# Reshaping a nanobody against a Vibrio beta-helix protein

The target is a conserved Vibrio protein containing a double-stranded beta-helix domain.

Target sequence: MKKMITPCITSLIISSGVYAASSKDLVKSTQSWNGTELPSINLQHPQVTIKEITIAPGERLPVHLHPVINAGILLEGKLRVYSEDRQKVLQLEAGTEHNNLIEMVNQYHYGVNNGSQPAKIVVFYISEKDGTVTKLKH

Starting nanobody, numbered sequentially: QVQLQESGGGLVQAGGSLRLSCAVSGIILRLFAIYWYRQAPGKQRELVAIIYSNGITSYADSAKGRFTISRDNTKNTVYLQMDNLKPEDTAVYYCNAQFIDLDYWGQGTQVTVSS

Here is the predicted structure of the unmutated complex.
Amino acid sequence: MKKMITPCITSLIISSGVYAASSKDLVKSTQSWNGTELPSINLQHPQVTIKEITIAPGERLPVHLHPVINAGILLEGKLRVYSEDRQKVLQLEAGTEHNNLIEMVNQYHYGVNNGSQPAKIVVFYISEKDGTVTKLKH
Amino acid sequence: QVQLQESGGGLVQAGGSLRLSCAVSGIILRLFAIYWYRQAPGKQRELVAIIYSNGITSYADSAKGRFTISRDNTKNTVYLQMDNLKPEDTAVYYCNAQFIDLDYWGQGTQVTVSS
Repeated sequence: MKKMITPCITSLIISSGVYAASSKDLVKSTQSWNGTELPSINLQHPQVTIKEITIAPGERLPVHLHPVINAGILLEGKLRVYSEDRQKVLQLEAGTEHNNLIEMVNQYHYGVNNGSQPAKIVVFYISEKDGTVTKLKH
Repeated sequence: QVQLQESGGGLVQAGGSLRLSCAVSGIILRLFAIYWYRQAPGKQRELVAIIYSNGITSYADSAKGRFTISRDNTKNTVYLQMDNLKPEDTAVYYCNAQFIDLDYWGQGTQVTVSS
């Protein structure tokens, strides 16, 4: 009986009082979401682009690839990403731990907003200055 | 290569109608959002209408109730029907297709509305 007095009261109170800078990884990987290894980068004049993309409910995007490393965070809605052959599928949902991706590089893919609300995704691209970050498939 | 070409502009009396066309080649139209912009002399280019790939449309306040954007995927063409035209609608009208960093513009078609 005497064993319970101190741990139950003292330990729980201490943990509630800390407000400091903190961080956690949303994603950390050497691979794109489909398991493909990320390519090496060698940039003469690097350029970073942060793009906010809004996708209407039910909209399907054209098949495309990115020749550059890119990563994104879904801020609103739902977005489903398919490899071109549909063998790999990733479902993104804003407000969950499944809100982020390291996108495929040099591999064709497309996205579908499979939700009823607009999807809003912020994507980071690292390229050469004035370099192409998107290539359509016919 | 991707090409957008506007046609259907011209001179029209106030209260009249025009239909602009944007013929698109090099992309599958139904997979893209298409935008109409206009630019009057000495003014900034302004958005007029959008048709999204799923068919949802959006209009600037100046166009609501008078303009209708539509598309024909079999002809790979987007239209802007402009009714009840006013002198302040006088501008060069441009169609535009955007996808991420891809940004395709037509050369524009002149619309002139006389009072």

All structures here are modeled, so every effect on binding is a prediction rather than a measurement.

## 1. Position 56

This mutant has valine in place of the binder's Ile56, a CDR2 residue that grazes the target's Pro57. The predicted interaction is essentially unaffected, and the starting design remains the running best. Valine makes no lasting contact, suggesting that isoleucine's extra carbon contributes little.

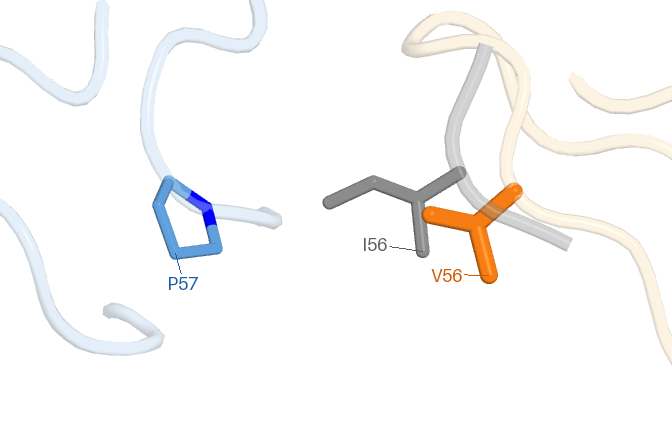
Valine in place of Ile56 near Pro57, with the old side chain gray, the new one orange and target residues blue. Dashes in these pictures mark polar contacts in a single prediction; the discussion ignores those that don't recur across predictions.

## 2. Positions 53, 99 and 100

Tyrosine goes in place of Ser53, which hydrogen-bonds to the target's Glu59. In CDR3, leucine stands in place of Phe99, which lies against the target's Leu61, Pro62, His64, Thr134 and Leu136, and valine in place of Ile100, which meets its Lys51 and Tyr125.

For this binder, the combination is predicted to hinder binding severely. No reliable complex emerges. Shrinking the CDR3 side chains may leave gaps, though tyrosine could also crowd the interface.

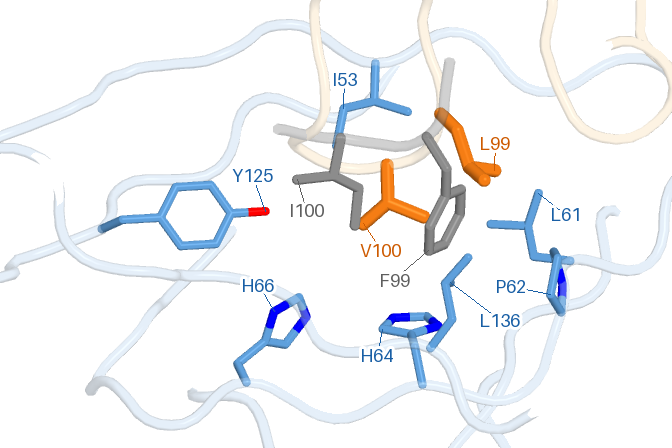
Leucine 99 and valine 100 with target residues including Ile53, Pro62 and His64.

## 3. Positions 30, 54 and 101

Isoleucine comes in place of Arg30, which has no stable contact, and serine in place of Asn54, which hydrogen-bonds to the target's Pro57 backbone. Asparagine goes in place of Asp101, which hydrogen-bonds to the target's Val133 and Thr134 backbone and the Thr134 side chain.

With these replacements, the binder is predicted to bind far less avidly, and its modeled position becomes uncertain. Asparagine turns an acceptor oxygen into a donor group, a possible but unisolated cause.

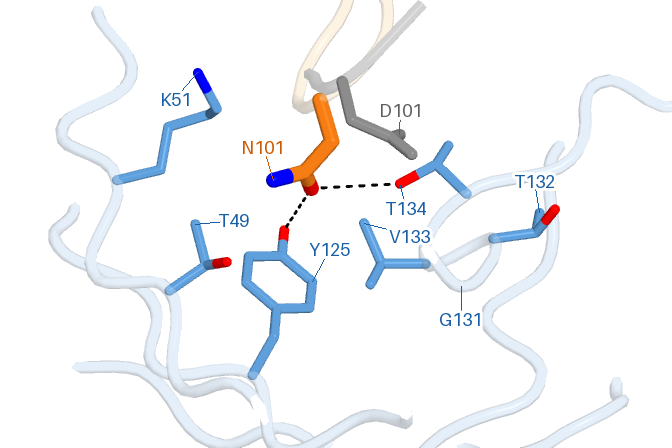
Asparagine in place of Asp101 near the target's Val133 and Thr134.

## 4. Position 32

Tryptophan goes in place of Phe32, a CDR1 residue touching the target's Pro62 and Leu136. The modeled interaction is about the same, so the running best stands. The larger ring finds only the same partners.

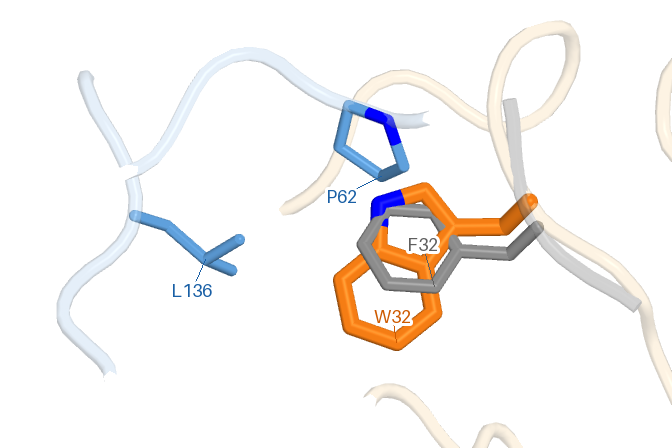
Tryptophan in place of Phe32 beside the target's Pro62 and Leu136.

## 5. Positions 32, 99 and 100

This mutant carries methionine in place of Phe32, serine in place of Phe99 and phenylalanine in place of Ile100. The originals cover target surface including Pro62, Leu136 and Tyr125.

The set is predicted to hinder binding greatly, leaving no dependable pose. Small, polar serine probably cannot fill Phe99's space, although the other replacements may contribute.

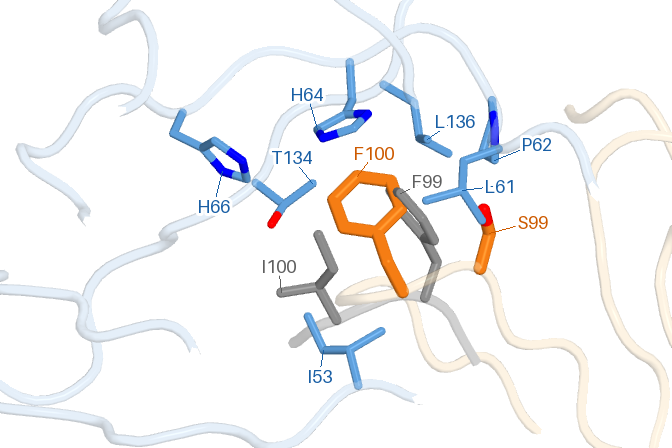
Serine 99 and phenylalanine 100, overlaid on the earlier pose, near the target's Pro62, His64 and Leu136.

## 6. Position 53

Threonine goes in place of Ser53, the partner of the target's Glu59. The binder is predicted to bind more avidly, and this mutant becomes the running best.

Threonine keeps the side-chain hydrogen bond and also bonds to Glu59 through its own backbone. The binder's Tyr52 and Asn54 now touch Glu59 too, while its Phe32 and Leu102 lose the target's Pro62 and Thr134, respectively. The added methyl group may steady CDR2 while preserving the hydroxyl.

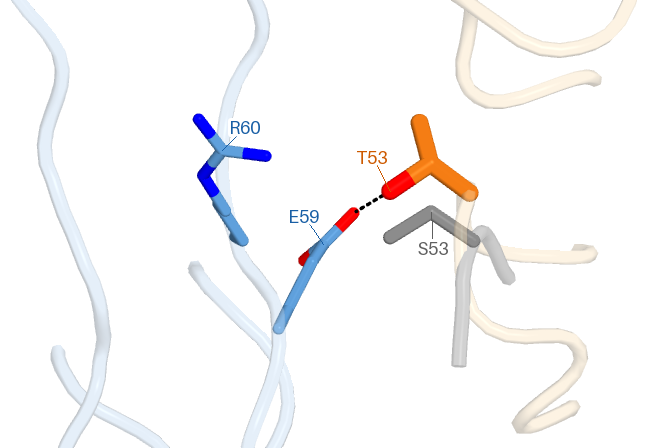
Threonine in place of Ser53 with the target's Glu59 and Arg60.

## 7. Position 32

Tryptophan again goes in place of Phe32, which now touches only the target's Leu136. The predicted interaction suffers, and the replacement is dropped.

Tryptophan reaches the target's Pro62, but the binder's Thr53 trades its hydrogen bonding with Glu59 for a bond to the target's Arg60 backbone. The bulky ring may shift the binder, which would matter more now that CDR2 fits closely.

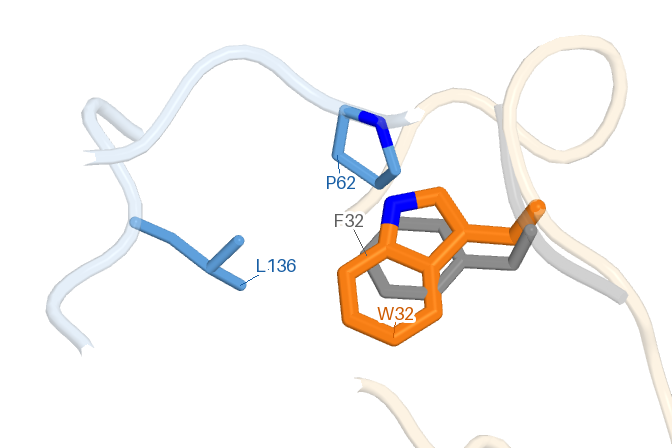
Tryptophan in place of Phe32 near the target's Pro62 and Leu136, with the old binder overlaid on the new pose.

## 8. Positions 53, 56 and 101

Serine returns in place of Thr53, beside the target's Glu59. Aspartate goes in place of Ile56, now against the target's Ala56 and Pro57, and glutamate in place of Asp101, the partner of its Val133 and Thr134.

Together they are predicted to hinder binding badly, with no trustworthy complex. Charge beside a nonpolar patch could be responsible, as could glutamate's extra length.

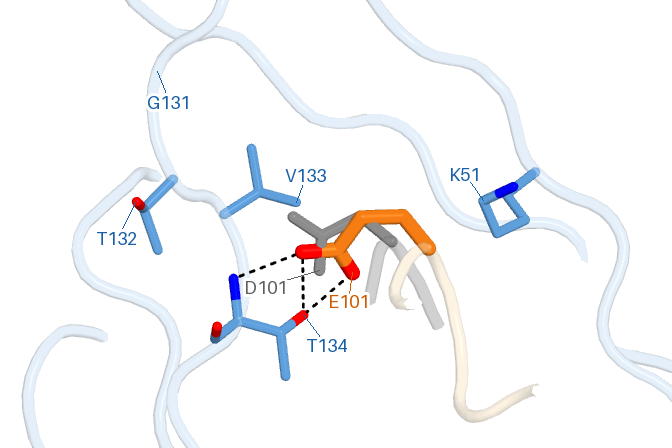
Glutamate in place of Asp101 near the target's Val133 and Thr134.

## 9. Position 32

Tyrosine goes in place of Phe32, next to the target's Leu136. The binder is expected to bind more avidly, making this mutant the running best.

The ring still touches Leu136, and the binder's Leu102 regains the target's Thr134. No hydrogen bond to the target appears for the new hydroxyl, so the contacts explain the gain only partly.

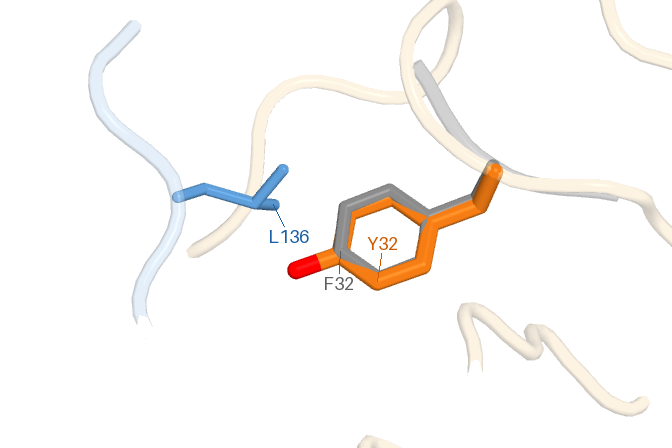
Tyrosine in place of Phe32 beside the target's Leu136.

## 10. Positions 54, 56 and 101

Here histidine stands in place of Asn54, tyrosine in place of Ile56 and glutamine in place of Asp101. The first two originals meet the target around Pro57, and the third bonds to its Val133 and Thr134.

The predicted interaction suffers heavily, and no convincing pose is found. All three side chains grow, perhaps disturbing closely spaced hydrogen bonds.

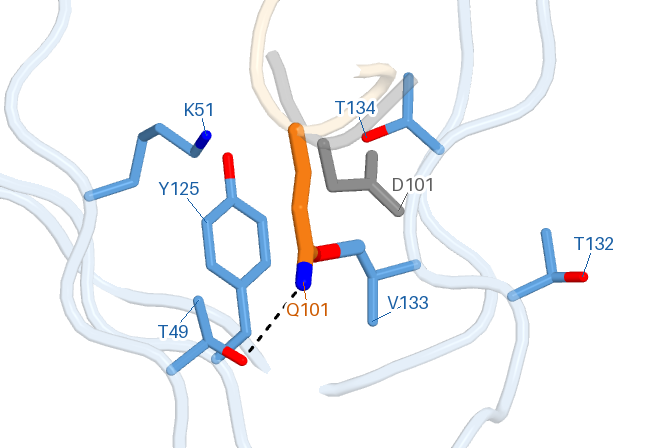
Glutamine in place of Asp101 near the target's Val133 and Thr134.

## 11. Positions 31, 100 and 102

Valine goes in place of Leu31, which touches the target's Pro62 and Leu136, and isoleucine in place of Leu102, which touches its Thr134 and Leu136. Serine comes in place of Ile100, now against the target's Lys51, Ile53, His64 and Tyr125.

This combination is predicted to hinder binding sharply, and the binder cannot be placed reliably. Lost nonpolar bulk at position 100 is one plausible cause.

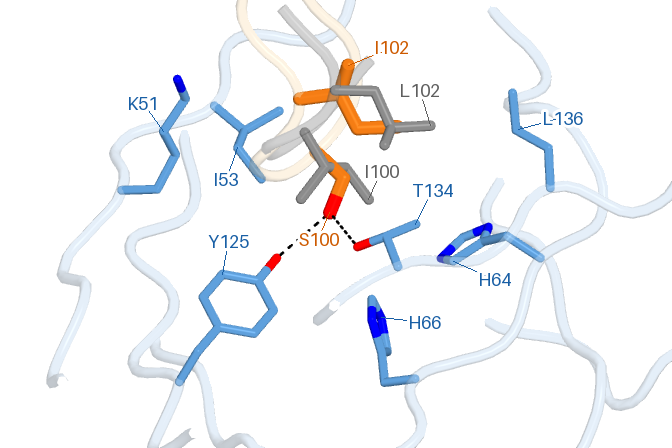
Serine 100 and isoleucine 102 with target residues including Ile53, His64 and Leu136.

## 12. Positions 28, 32 and 53

This mutant has leucine in place of Ile28, which brushes the target's His138, phenylalanine in place of Tyr32, beside its Leu136, and serine in place of Thr53, bonded to its Glu59. The binder is expected to bind less avidly, so the running best holds.

Leucine makes no lasting contact, phenylalanine adds the target's Pro62, and serine keeps the Glu59 bonds. These contacts hardly explain the decline, though it fits the reversal of two earlier gains.

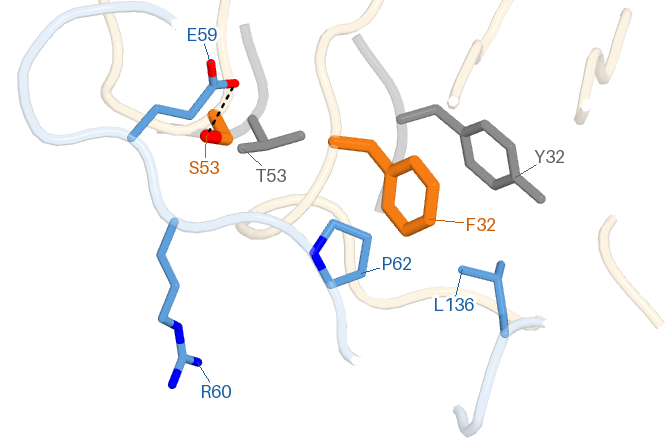
Phenylalanine 32 and serine 53 with the target's Glu59, Pro62 and Leu136.

## 13. Position 101

Tyrosine goes in place of Asp101, the hydrogen-bonding partner of the target's Val133 and Thr134. The predicted interaction suffers greatly, and no credible complex forms.

This replacement stands alone, so it implicates position 101 directly. A compact carboxylate probably suits the backbone amides here, consistent with the poor showing of the mutants carrying asparagine, glutamate or glutamine.

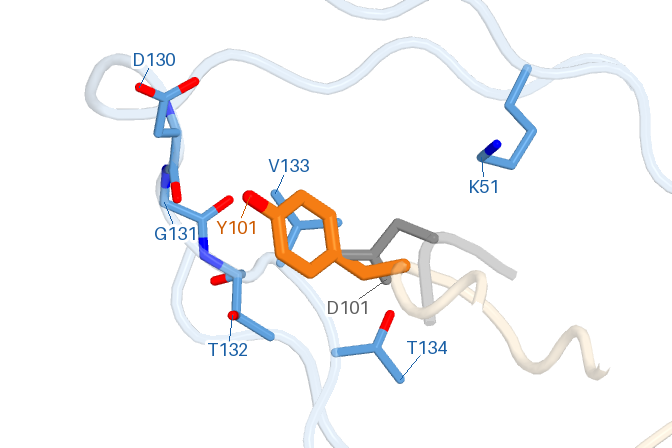
Tyrosine in place of Asp101, overlaid on the earlier pose, near the target's Val133 and Thr134.

## 14. Positions 28, 31 and 53

Leucine goes in place of Ile28, near the target's His138, asparagine in place of Leu31, against its Pro62 and Leu136, and serine in place of Thr53, at its Glu59. The set is predicted to be roughly binding-neutral and is not kept.

Asparagine retains leucine's contacts and hydrogen-bonds to the target's His138 backbone. Serine still bonds to Glu59 but sits less snugly, so gains and losses may cancel.

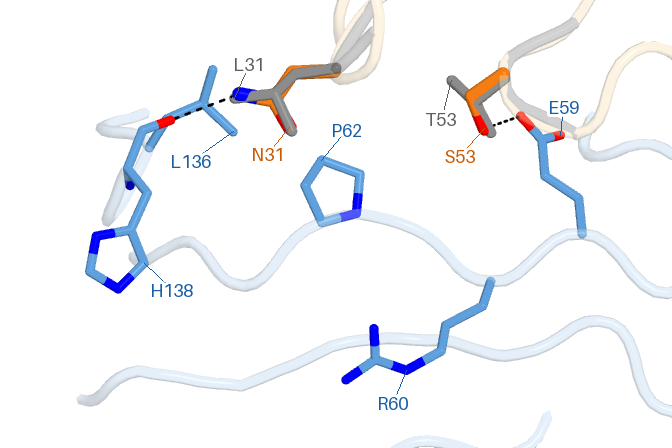
Asparagine 31 and serine 53 with the target's Glu59, Pro62, Leu136 and His138.

## 15. Positions 31, 56 and 103

Asparagine stands in place of Leu31, beside the target's Pro62 and Leu136, and valine in place of Ile56, beside its Ala56 and Pro57. Serine goes in place of Asp103, which has no stable contact. With these replacements, the binder is predicted to bind more avidly, and this mutant becomes the running best.

Asparagine keeps both partners, valine keeps only Ala56, and serine makes no lasting contact. The binder's Ile100 loses its backbone bond to the target's Lys51 and its contact with Tyr125. The contacts leave the gain unexplained, and no single replacement can be credited.

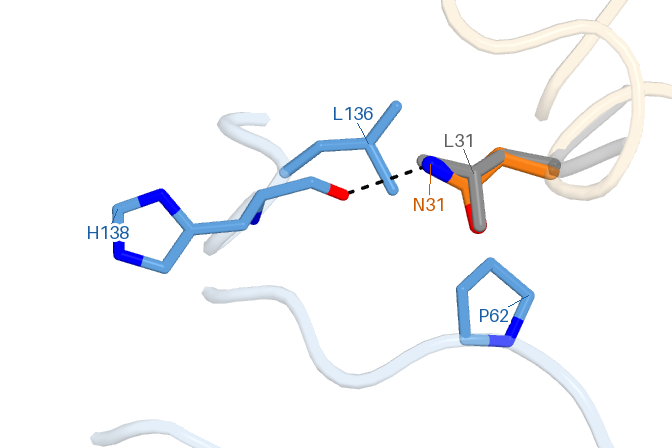
Asparagine in place of Leu31 near the target's Pro62, Leu136 and His138.

## 16. Position 56

Aspartate goes in place of Val56, which rests against the target's Ala56. The predicted interaction suffers severely, and the mutant is set aside.

Aspartate only skims the target's Ala56 and Pro57, and the binder's Tyr52 loses the target's Thr54. A charge probably gives up water here without finding a partner.

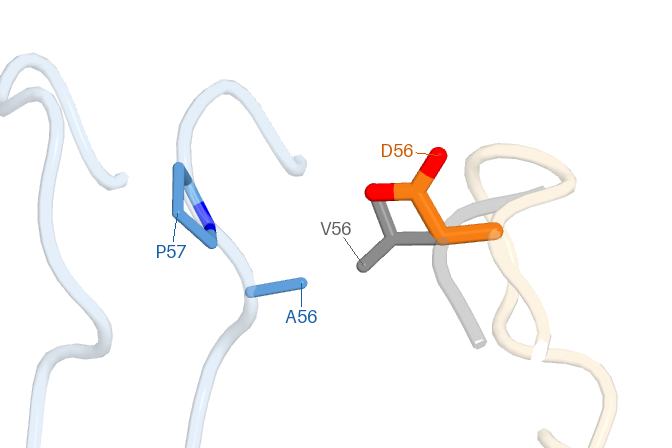
Aspartate in place of Val56 near the target's Ala56 and Pro57.

## What this target wants

Mutant 15 is the best overall, carrying Asn31, Tyr32, Thr53, Val56 and Ser103. Its modeled interface is confident, and it is predicted to bind far better than the starting nanobody.

Final sequence: QVQLQESGGGLVQAGGSLRLSCAVSGIILRNYAIYWYRQAPGKQRELVAIIYTNGVTSYADSAKGRFTISRDNTKNTVYLQMDNLKPEDTAVYYCNAQFIDLSYWGQGTQVTVSS

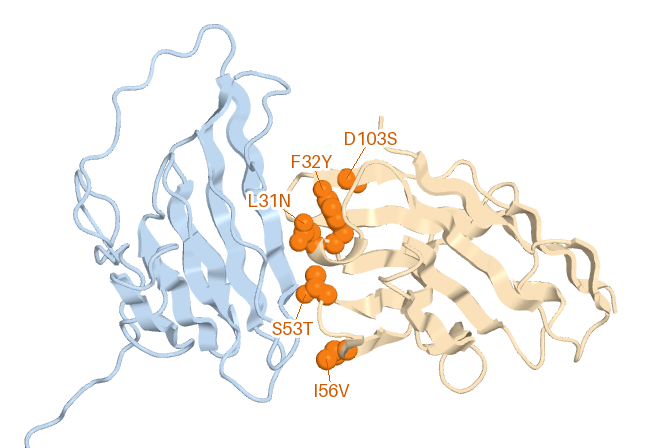
The final complex, with the target pale blue, the binder pale orange and side chains that differ from the start as orange spheres.

The predictions favor keeping Asp101 against the target's Val133 and Thr134, flanked by nonpolar Phe99, Ile100 and Leu102, although those three were changed only in combinations. In CDR2, they favor threonine at 53 and the original Asn54 facing the target's Glu59 and Pro57, with valine or isoleucine at 56. In CDR1, they favor tyrosine at 32 against the target's Leu136 and tolerate asparagine at 31.

They argue against replacing Asp101, putting a negative charge at 56, pairing tryptophan at 32 with Thr53, and probably shrinking the nonpolar side chains of CDR3.